The target was a bacterial antitoxin.

Target sequence: MNWRDYIVVDPGVCHGKACIKGTRIPVSVILDNLAAGLSLDEVLRSYPSLNREAVQAALLYAAELARERVVAIPA

Starting minibinder: SSIAEKIEELILEFQRRFPSVKAVRELFAKFHDPENREKLKLSESDYERIKSLVESAKSPEEADKKAEEIRKILSQ

The predicted pose of the binder on its target:
Amino acid sequence: MNWRDYIVVDPGVCHGKACIKGTRIPVSVILDNLAAGLSLDEVLRSYPSLNREAVQAALLYAAELARERVVAIPA
Amino acid sequence: SSIAEKIEELILEFQRRFPSVKAVRELFAKFHDPENREKLKLSESDYERIKSLVESAKSPEEADKKAEEIRKILSQ
Repeated sequence: MNWRDYIVVDPGVCHGKACIKGTRIPVSVILDNLAAGLSLDEVLRSYPSLNREAVQAALLYAAELARERVVAIPA
Repeated sequence: SSIAEKIEELILEFQRRFPSVKAVRELFAKFHDPENREKLKLSESDYERIKSLVESAKSPEEADKKAEEIRKILSQ
């Protein structure tokens, strides 16, 4: 899957934070819930506008940021 | 809408601090229901009340109670 199909960065939505397209739910909210120990099903019940693909996209986006942070610190 | 954006930021911060609290997640979800959000008539007074409730929550137990109070404000 391509996470770019699910994620938007818009200055007028969530103050420019990465959000799930068609919602105002930031990627960070999804990550916070998962880190707090919520299961995928609990996240989907909490936010009916999300689907499994959107949650997976949020995780893939976060993984990409983690790789860019390592690459984006050149000597 | 400027008031709605300010309240949205408060609710986002509240969720960031208390992601494990179900009432806080439900508050966030209710605020982002497109049908409910379109009908909200939010005032500066509502913003100040919600700000005070969010800022006063010091524990998950307090956050649970404060989230319920905020939901009542948003339902009026």

All structures and changes in binding described here were predicted by computation, and none was measured.

## Design 1: A4L

A4L was predicted to leave binding about unchanged from the starting design, which served as the first reference (the best design so far). Neither alanine nor leucine at this helix 1 position made lasting contact with the target. The substitution was not kept.

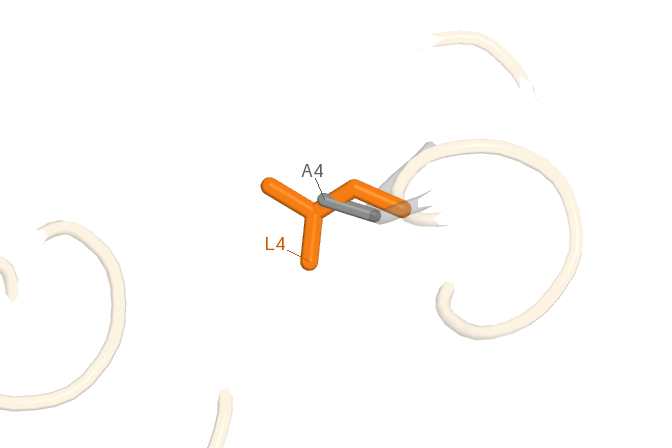
A4L, with no target residue near enough to draw; close-ups show the old side chain in gray, the new one in orange and target residues in blue. These views use one predicted model apiece and draw its polar contacts as dashes; the text counts only contacts that most of the models share.

## Design 2: R25T/A29V

Swapped into the reference, R25T/A29V severely impaired predicted binding. In helix 2, binder Arg25 had rested against target Leu38 and Ser46, hydrogen bonding to the serine, while binder Ala29 had met target Tyr47. The variant could not be placed reliably and was dropped. Threonine may have been too short, or valine too bulky, but the effects were not separated.

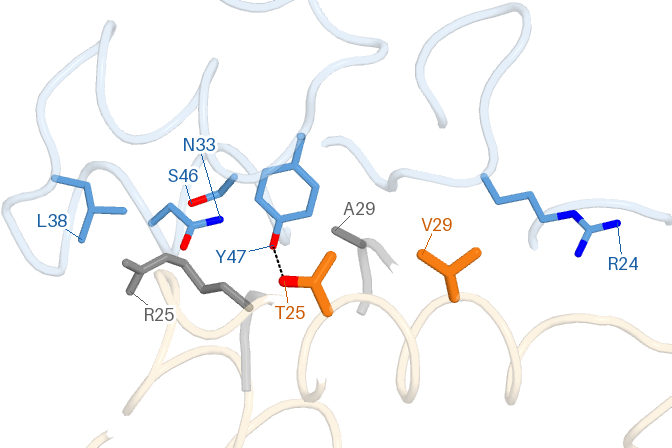
R25T/A29V with target Arg24, Asn33, Leu38, Ser46 and Tyr47.

## Design 3: R71K

R71K left the binder about as potent as the reference in the prediction. The substitution preserved a positive charge in helix 4, where neither side chain steadily engaged the target. The binder kept Arg71.

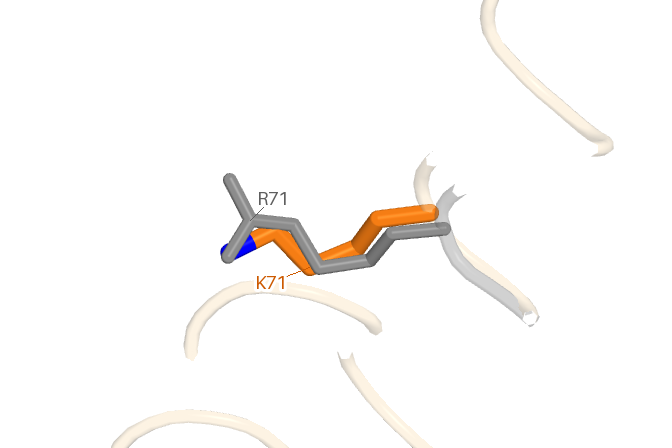
R71K, with no target residue close enough to show.

## Design 4: P19L

Against the target, the P19L form was predicted to perform on a par with the reference. Leucine in this binder loop lay against target Asp32 and Ala36, as proline had, suggesting that either nonpolar residue could serve. Binder Gln15 lost its contacts with target Val29 and Asn33 at no evident net cost. Proline stayed.

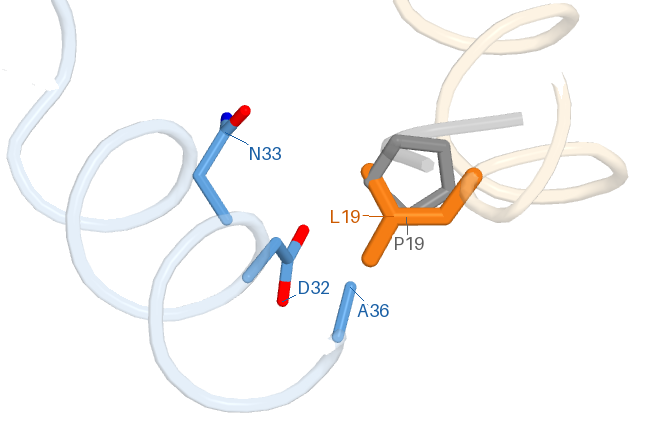
P19L beside target Asp32, Asn33 and Ala36.

## Design 5: S20M

For the S20M variant, modelled binding persisted essentially unchanged. Serine and methionine at this loop position both only grazed target Ala36, so the longer side chain found no extra packing. The hydrogen bond from binder Gln15 to target Asn33 disappeared, and the substitution was not adopted.

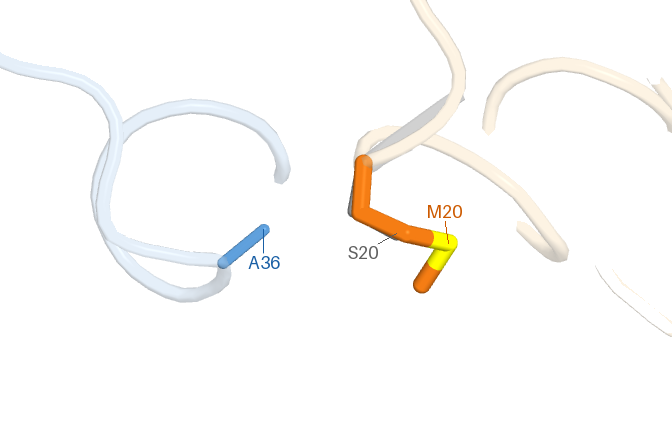
S20M beside target Ala36.

## Design 6: E5R/F28V

In our computations, E5R/F28V was predicted to weaken binding. Binder Glu5 in helix 1 had only brushed target His15, whereas binder Phe28 in helix 2 had sat against target Ile25, Val29 and Tyr47. Valine would plausibly cover less of that hydrophobic patch, though the charge reversal may also have mattered. The variant's placement was uncertain, and the reference stood.

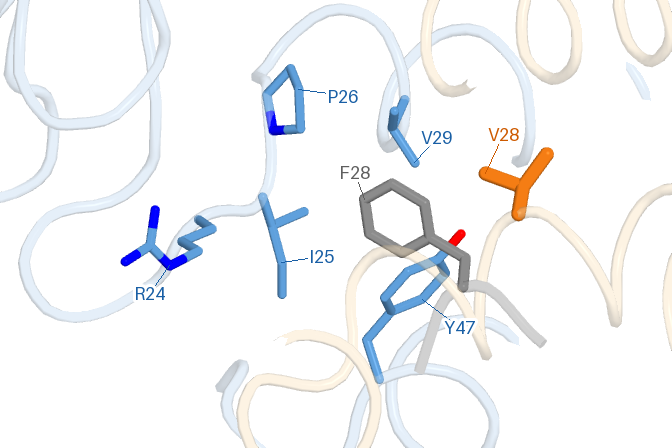
F28V with target Arg24, Ile25, Pro26, Val29 and Tyr47.

## Design 7: R37Q

Introduced into the reference, R37Q did not appreciably alter predicted binding. Binder Arg37, in a loop, had leaned on target Arg24, bringing like charges together. Glutamine removed that pairing but hardly reached the target, so relief of repulsion may have been offset by lost packing. It was not carried forward.

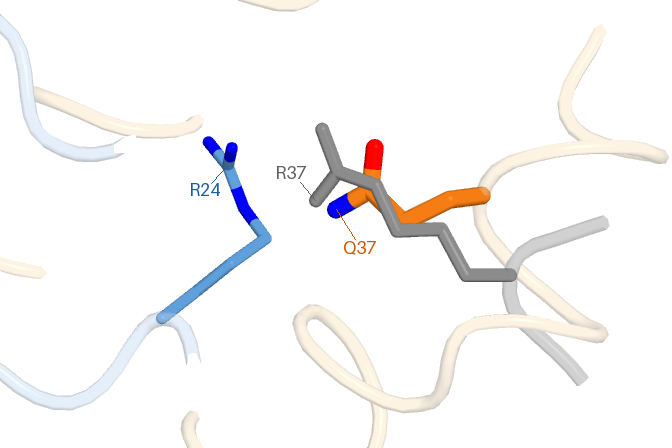
R37Q beside target Arg24.

## Design 8: Q15A

Q15A was predicted to render the binder less potent than the reference. Binder Gln15 in helix 1 had touched target Val29 and hydrogen bonded to target Asn33. The alanine variant had no dependable bound arrangement and was discarded. Since designs 4 and 5 lost the hydrogen bond without a penalty, that bond alone seemed unlikely to explain the decline, and side-chain size may have contributed.

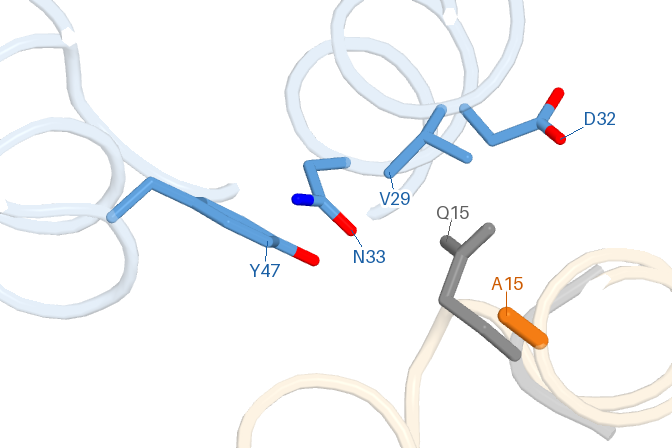
Q15A with target Val29, Asp32, Asn33 and Tyr47.

## Design 9: S20D

The S20D form performed worse than the reference in predicted binding. Binder Ser20 had made only glancing contact with target Ala36, and the new complex was too uncertain to interpret. Because methionine was tolerated here, the cost may have come from a negative charge beside nonpolar surface, or from an altered loop shape. Serine was retained.

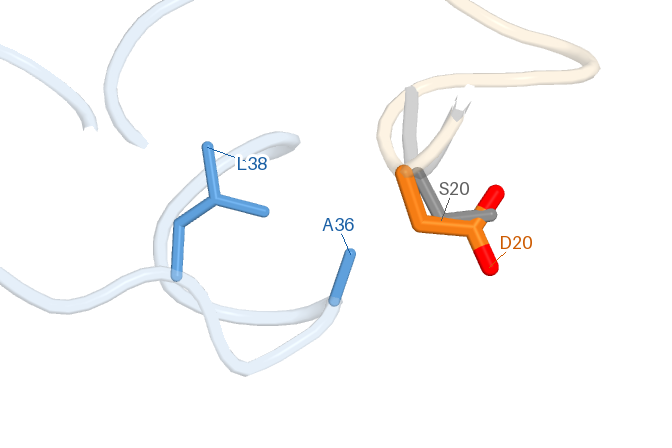
S20D near target Ala36 and Leu38.

## Design 10: E8P/F28L

For the E8P/F28L variant, computed binding deteriorated sharply. Binder Glu8 had formed a salt bridge with target Arg24, and proline both removed the charge and risked distorting helix 1. Leucine also took away the aromatic ring that had covered target Ile25, Val29 and Tyr47. No trustworthy complex emerged, either substitution could have been responsible, and both were dropped.

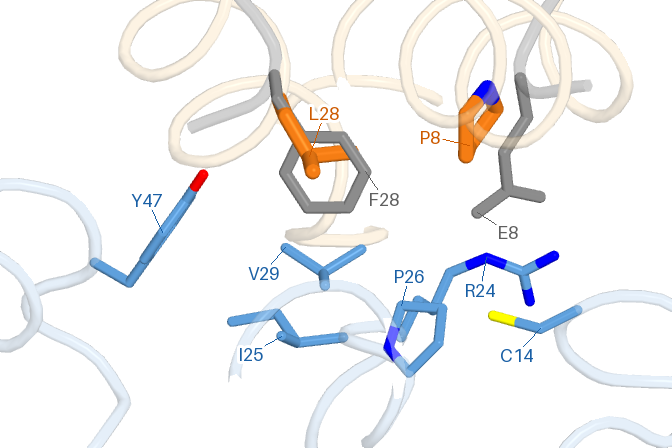
E8P/F28L laid onto the earlier design's pose, with target Cys14, Arg24, Ile25, Pro26, Val29 and Tyr47.

## Design 11: L12I/A29I

L12I/A29I was predicted to weaken binding greatly. Binder Leu12 in helix 1 had contacted target Pro26, and binder Ala29 had fitted against target Tyr47. The variant's position was unresolved, and it was set aside. As in design 2, a larger, beta-branched residue at position 29 may have crowded the tyrosine, but neither design tested that alone.

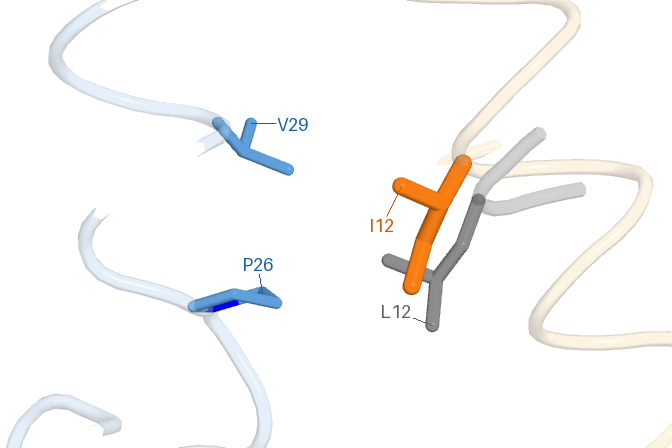
L12I with target Pro26 and Val29.

## Design 12: Y47K

Swapped into the reference, Y47K boosted predicted binding. This was the binder's own Tyr47, in helix 3, and neither it nor the lysine held a stable contact with the target. Elsewhere, binder Gln15 lost its hydrogen bond to target Asn33. The contacts did not explain the gain. This design became the reference.

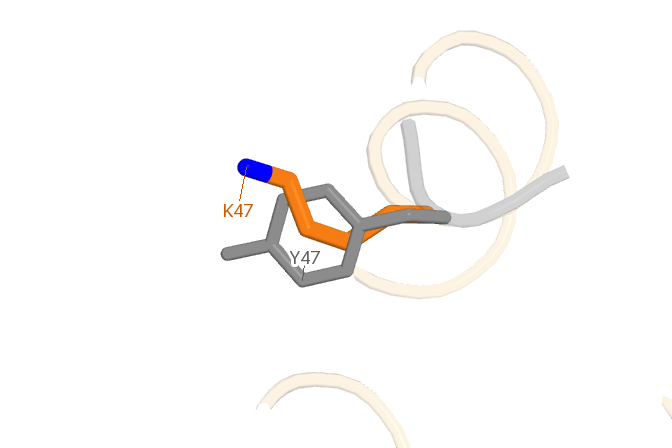
Y47K on the binder, with no target residue within drawing range.

## Design 13: F28A

Relative to the new reference, F28A was predicted to make the binder far less potent. Binder Phe28 had been pressed against target Val29 and Tyr47, and without its ring no reliable binding mode was found. This single substitution suggested that the hydrophobic patch needed a large side chain, consistent with designs 6 and 10. Phenylalanine stayed.

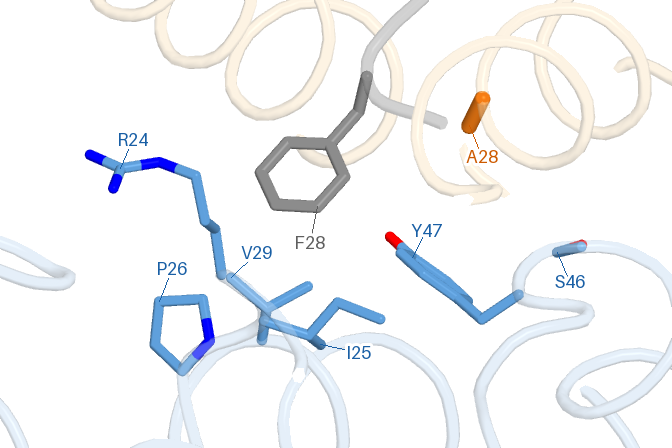
F28A with target Arg24, Ile25, Pro26, Val29, Ser46 and Tyr47.

## Design 14: E5D

Against the target, the E5D form was computed to perform about as well as the reference. Binder Glu5 had skimmed target His15, whereas aspartate formed a salt bridge with target Arg24. Binder Gln15 also regained its bond to target Asn33. These polar contacts may have done little more than replace interactions with water, and the substitution was not kept.

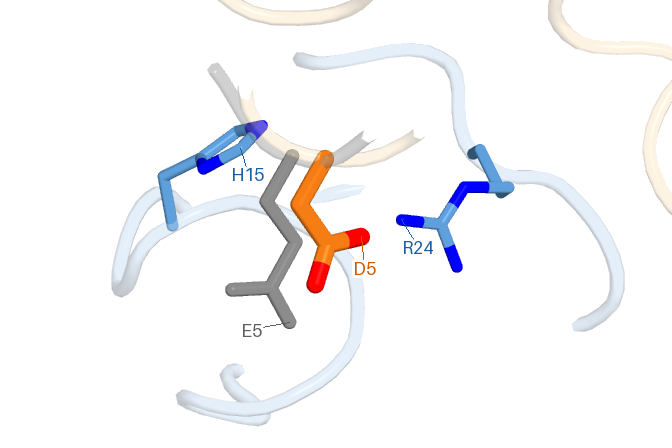
E5D with target His15 and Arg24.

## Design 15: E9N/S20D

For the E9N/S20D variant, predicted binding declined. Binder Asn9 in helix 1 preserved glutamate's contact with target His15 and added a hydrogen bond, and binder Phe28 picked up target Ile25. Binder Asp20 lightly touched target Ala36 and Leu38. Having been unfavorable alone in design 9, the aspartate was the likelier cause. Neither substitution was retained.

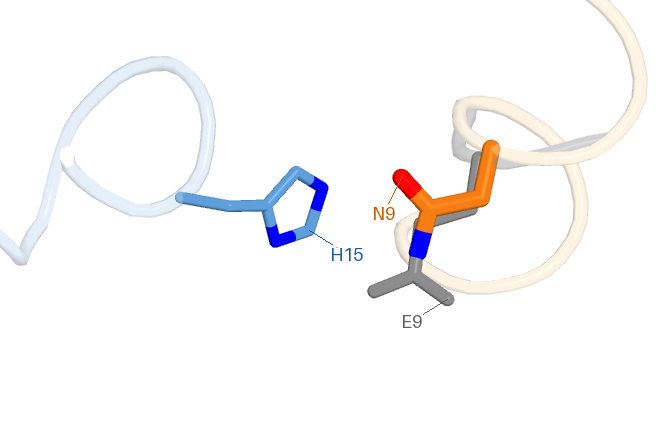
E9N beside target His15.

## Design 16: H32F/R37A

In our computations, H32F/R37A was predicted to strengthen binding greatly. Binder Phe32 in helix 2 lay against target Arg24, as histidine had, and added a hydrogen bond between their backbones. Binder Ala37 no longer engaged the target, removing the positive charge beside that arginine.

The backbone of binder Phe31 also bonded to target Arg24. Binder Gln15 recovered its bond to target Asn33 and binder Phe28 reached target Ile25, while binder Glu9 lost its packing against target His15. Removing the charge alone had not helped in design 7, so a closer backbone fit may have mattered, but neither substitution could be credited separately. Both entered the new reference.

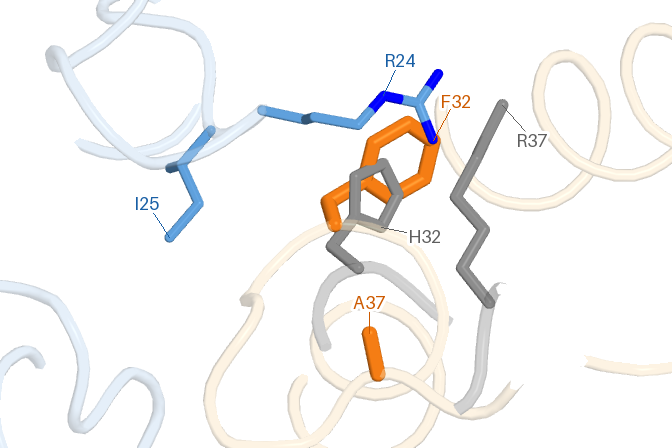
H32F/R37A with target Arg24 and Ile25.

## Design 17: K47Y

Placed in this reference, the K47Y reversion made little difference to predicted binding. Again, neither residue at binder position 47 had a persistent target contact. The earlier advantage of lysine therefore seemed to depend on the surrounding sequence. The reference kept its lysine.

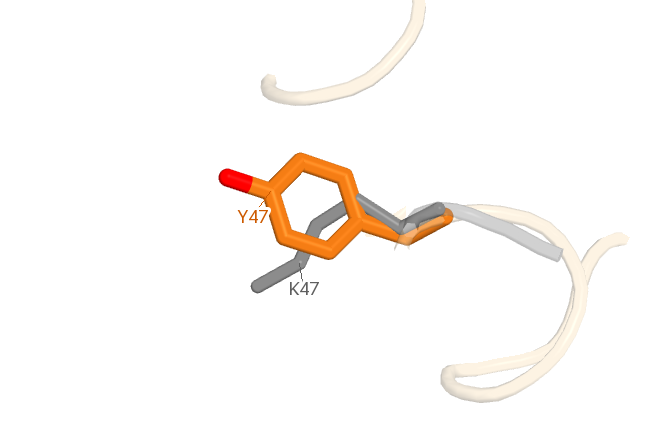
K47Y, with no target residue near enough to appear.

## Design 18: R25E/F32W

R25E/F32W was expected to leave the binder much less potent than the reference. Glutamate shortened the side chain that had reached target Leu38 and Ser46 and reversed its charge, while tryptophan enlarged the ring beside target Arg24. Either could have disturbed the fit, but the complex was too poorly defined to tell. Both were discarded.

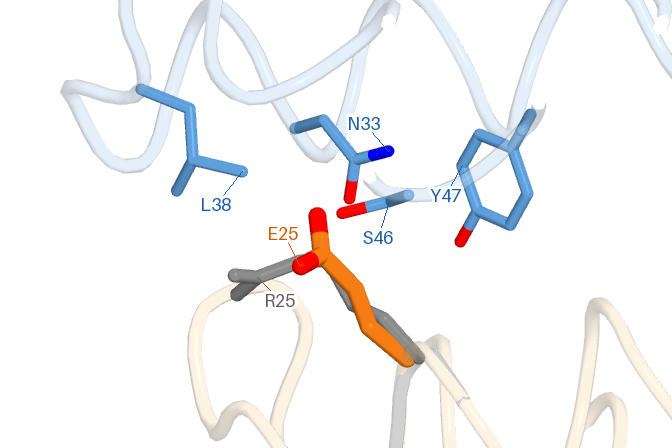
R25E laid onto the earlier design's pose, with target Asn33, Leu38, Ser46 and Tyr47.

## Design 19: R25I/P34H

Against the target, the R25I/P34H form was predicted to perform far worse than the reference. Binder Ile25 lost arginine's contacts with target Leu38 and Ser46, and binder His34, in a loop, lost proline's contacts with target Thr23 and Ser49. The binder shifted, and its Gln15, Phe28 and Glu35 lost interactions with target Asn33, Ile25 and Pro48, respectively. Either original residue may have helped hold the orientation, and both were retained.

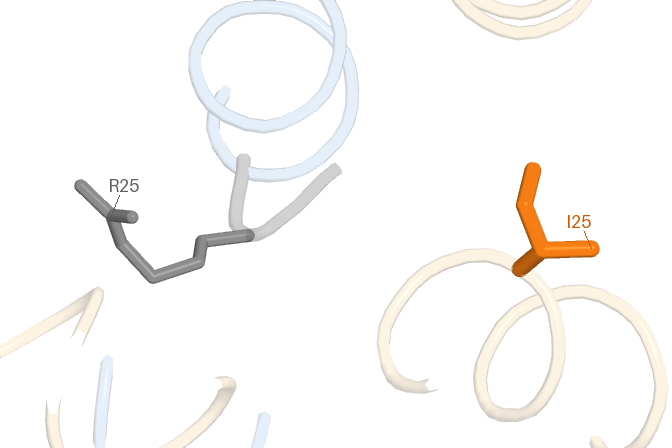
R25I with the old binder laid onto the new pose, and no target residue close enough to draw.

## The final design and what the target favored

The best was design 16, which carried H32F/R37A/Y47K and was predicted to bind far better than the starting design, with a confidently modelled interface.

Final sequence: SSIAEKIEELILEFQRRFPSVKAVRELFAKFFDPENAEKLKLSESDKERIKSLVESAKSPEEADKKAEEIRKILSQ

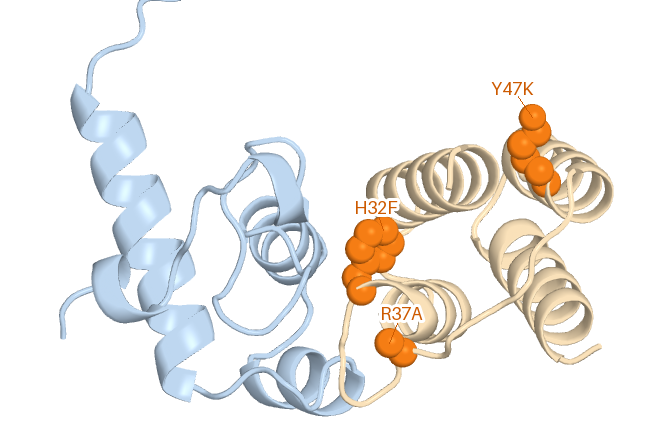
The whole final complex, with the target in pale blue, the binder in pale orange and the side chains changed by H32F/R37A/Y47K as orange spheres.

The predictions favored a large aromatic residue at binder position 28, covering target Ile25, Val29 and Tyr47, and glutamine at position 15, reaching target Val29 and Asn33. They also favored a long, hydrogen-bonding arginine at binder position 25 against target Leu38 and Ser46, and a small alanine at 29, although these two were changed only in pairs. Binder position 19 accepted proline or leucine against target Asp32 and Ala36.

Around target Arg24, the favored binder offered a salt bridge from Glu8, backbone hydrogen bonds from Phe31 and Phe32, and a small, neutral Ala37. The binder loop from Asp33 to Glu35 gathered around target Ser49, with only its proline tested, and never alone.

The predictions argued against trimming binder Phe28 or Gln15 and against aspartate at position 20. Less directly, they disfavored replacing binder Arg25, branched residues at 29 and proline at 8 in helix 1. Substitutions away from the interface were mostly neutral, and an added salt bridge or hydrogen bond did not by itself ensure stronger predicted binding.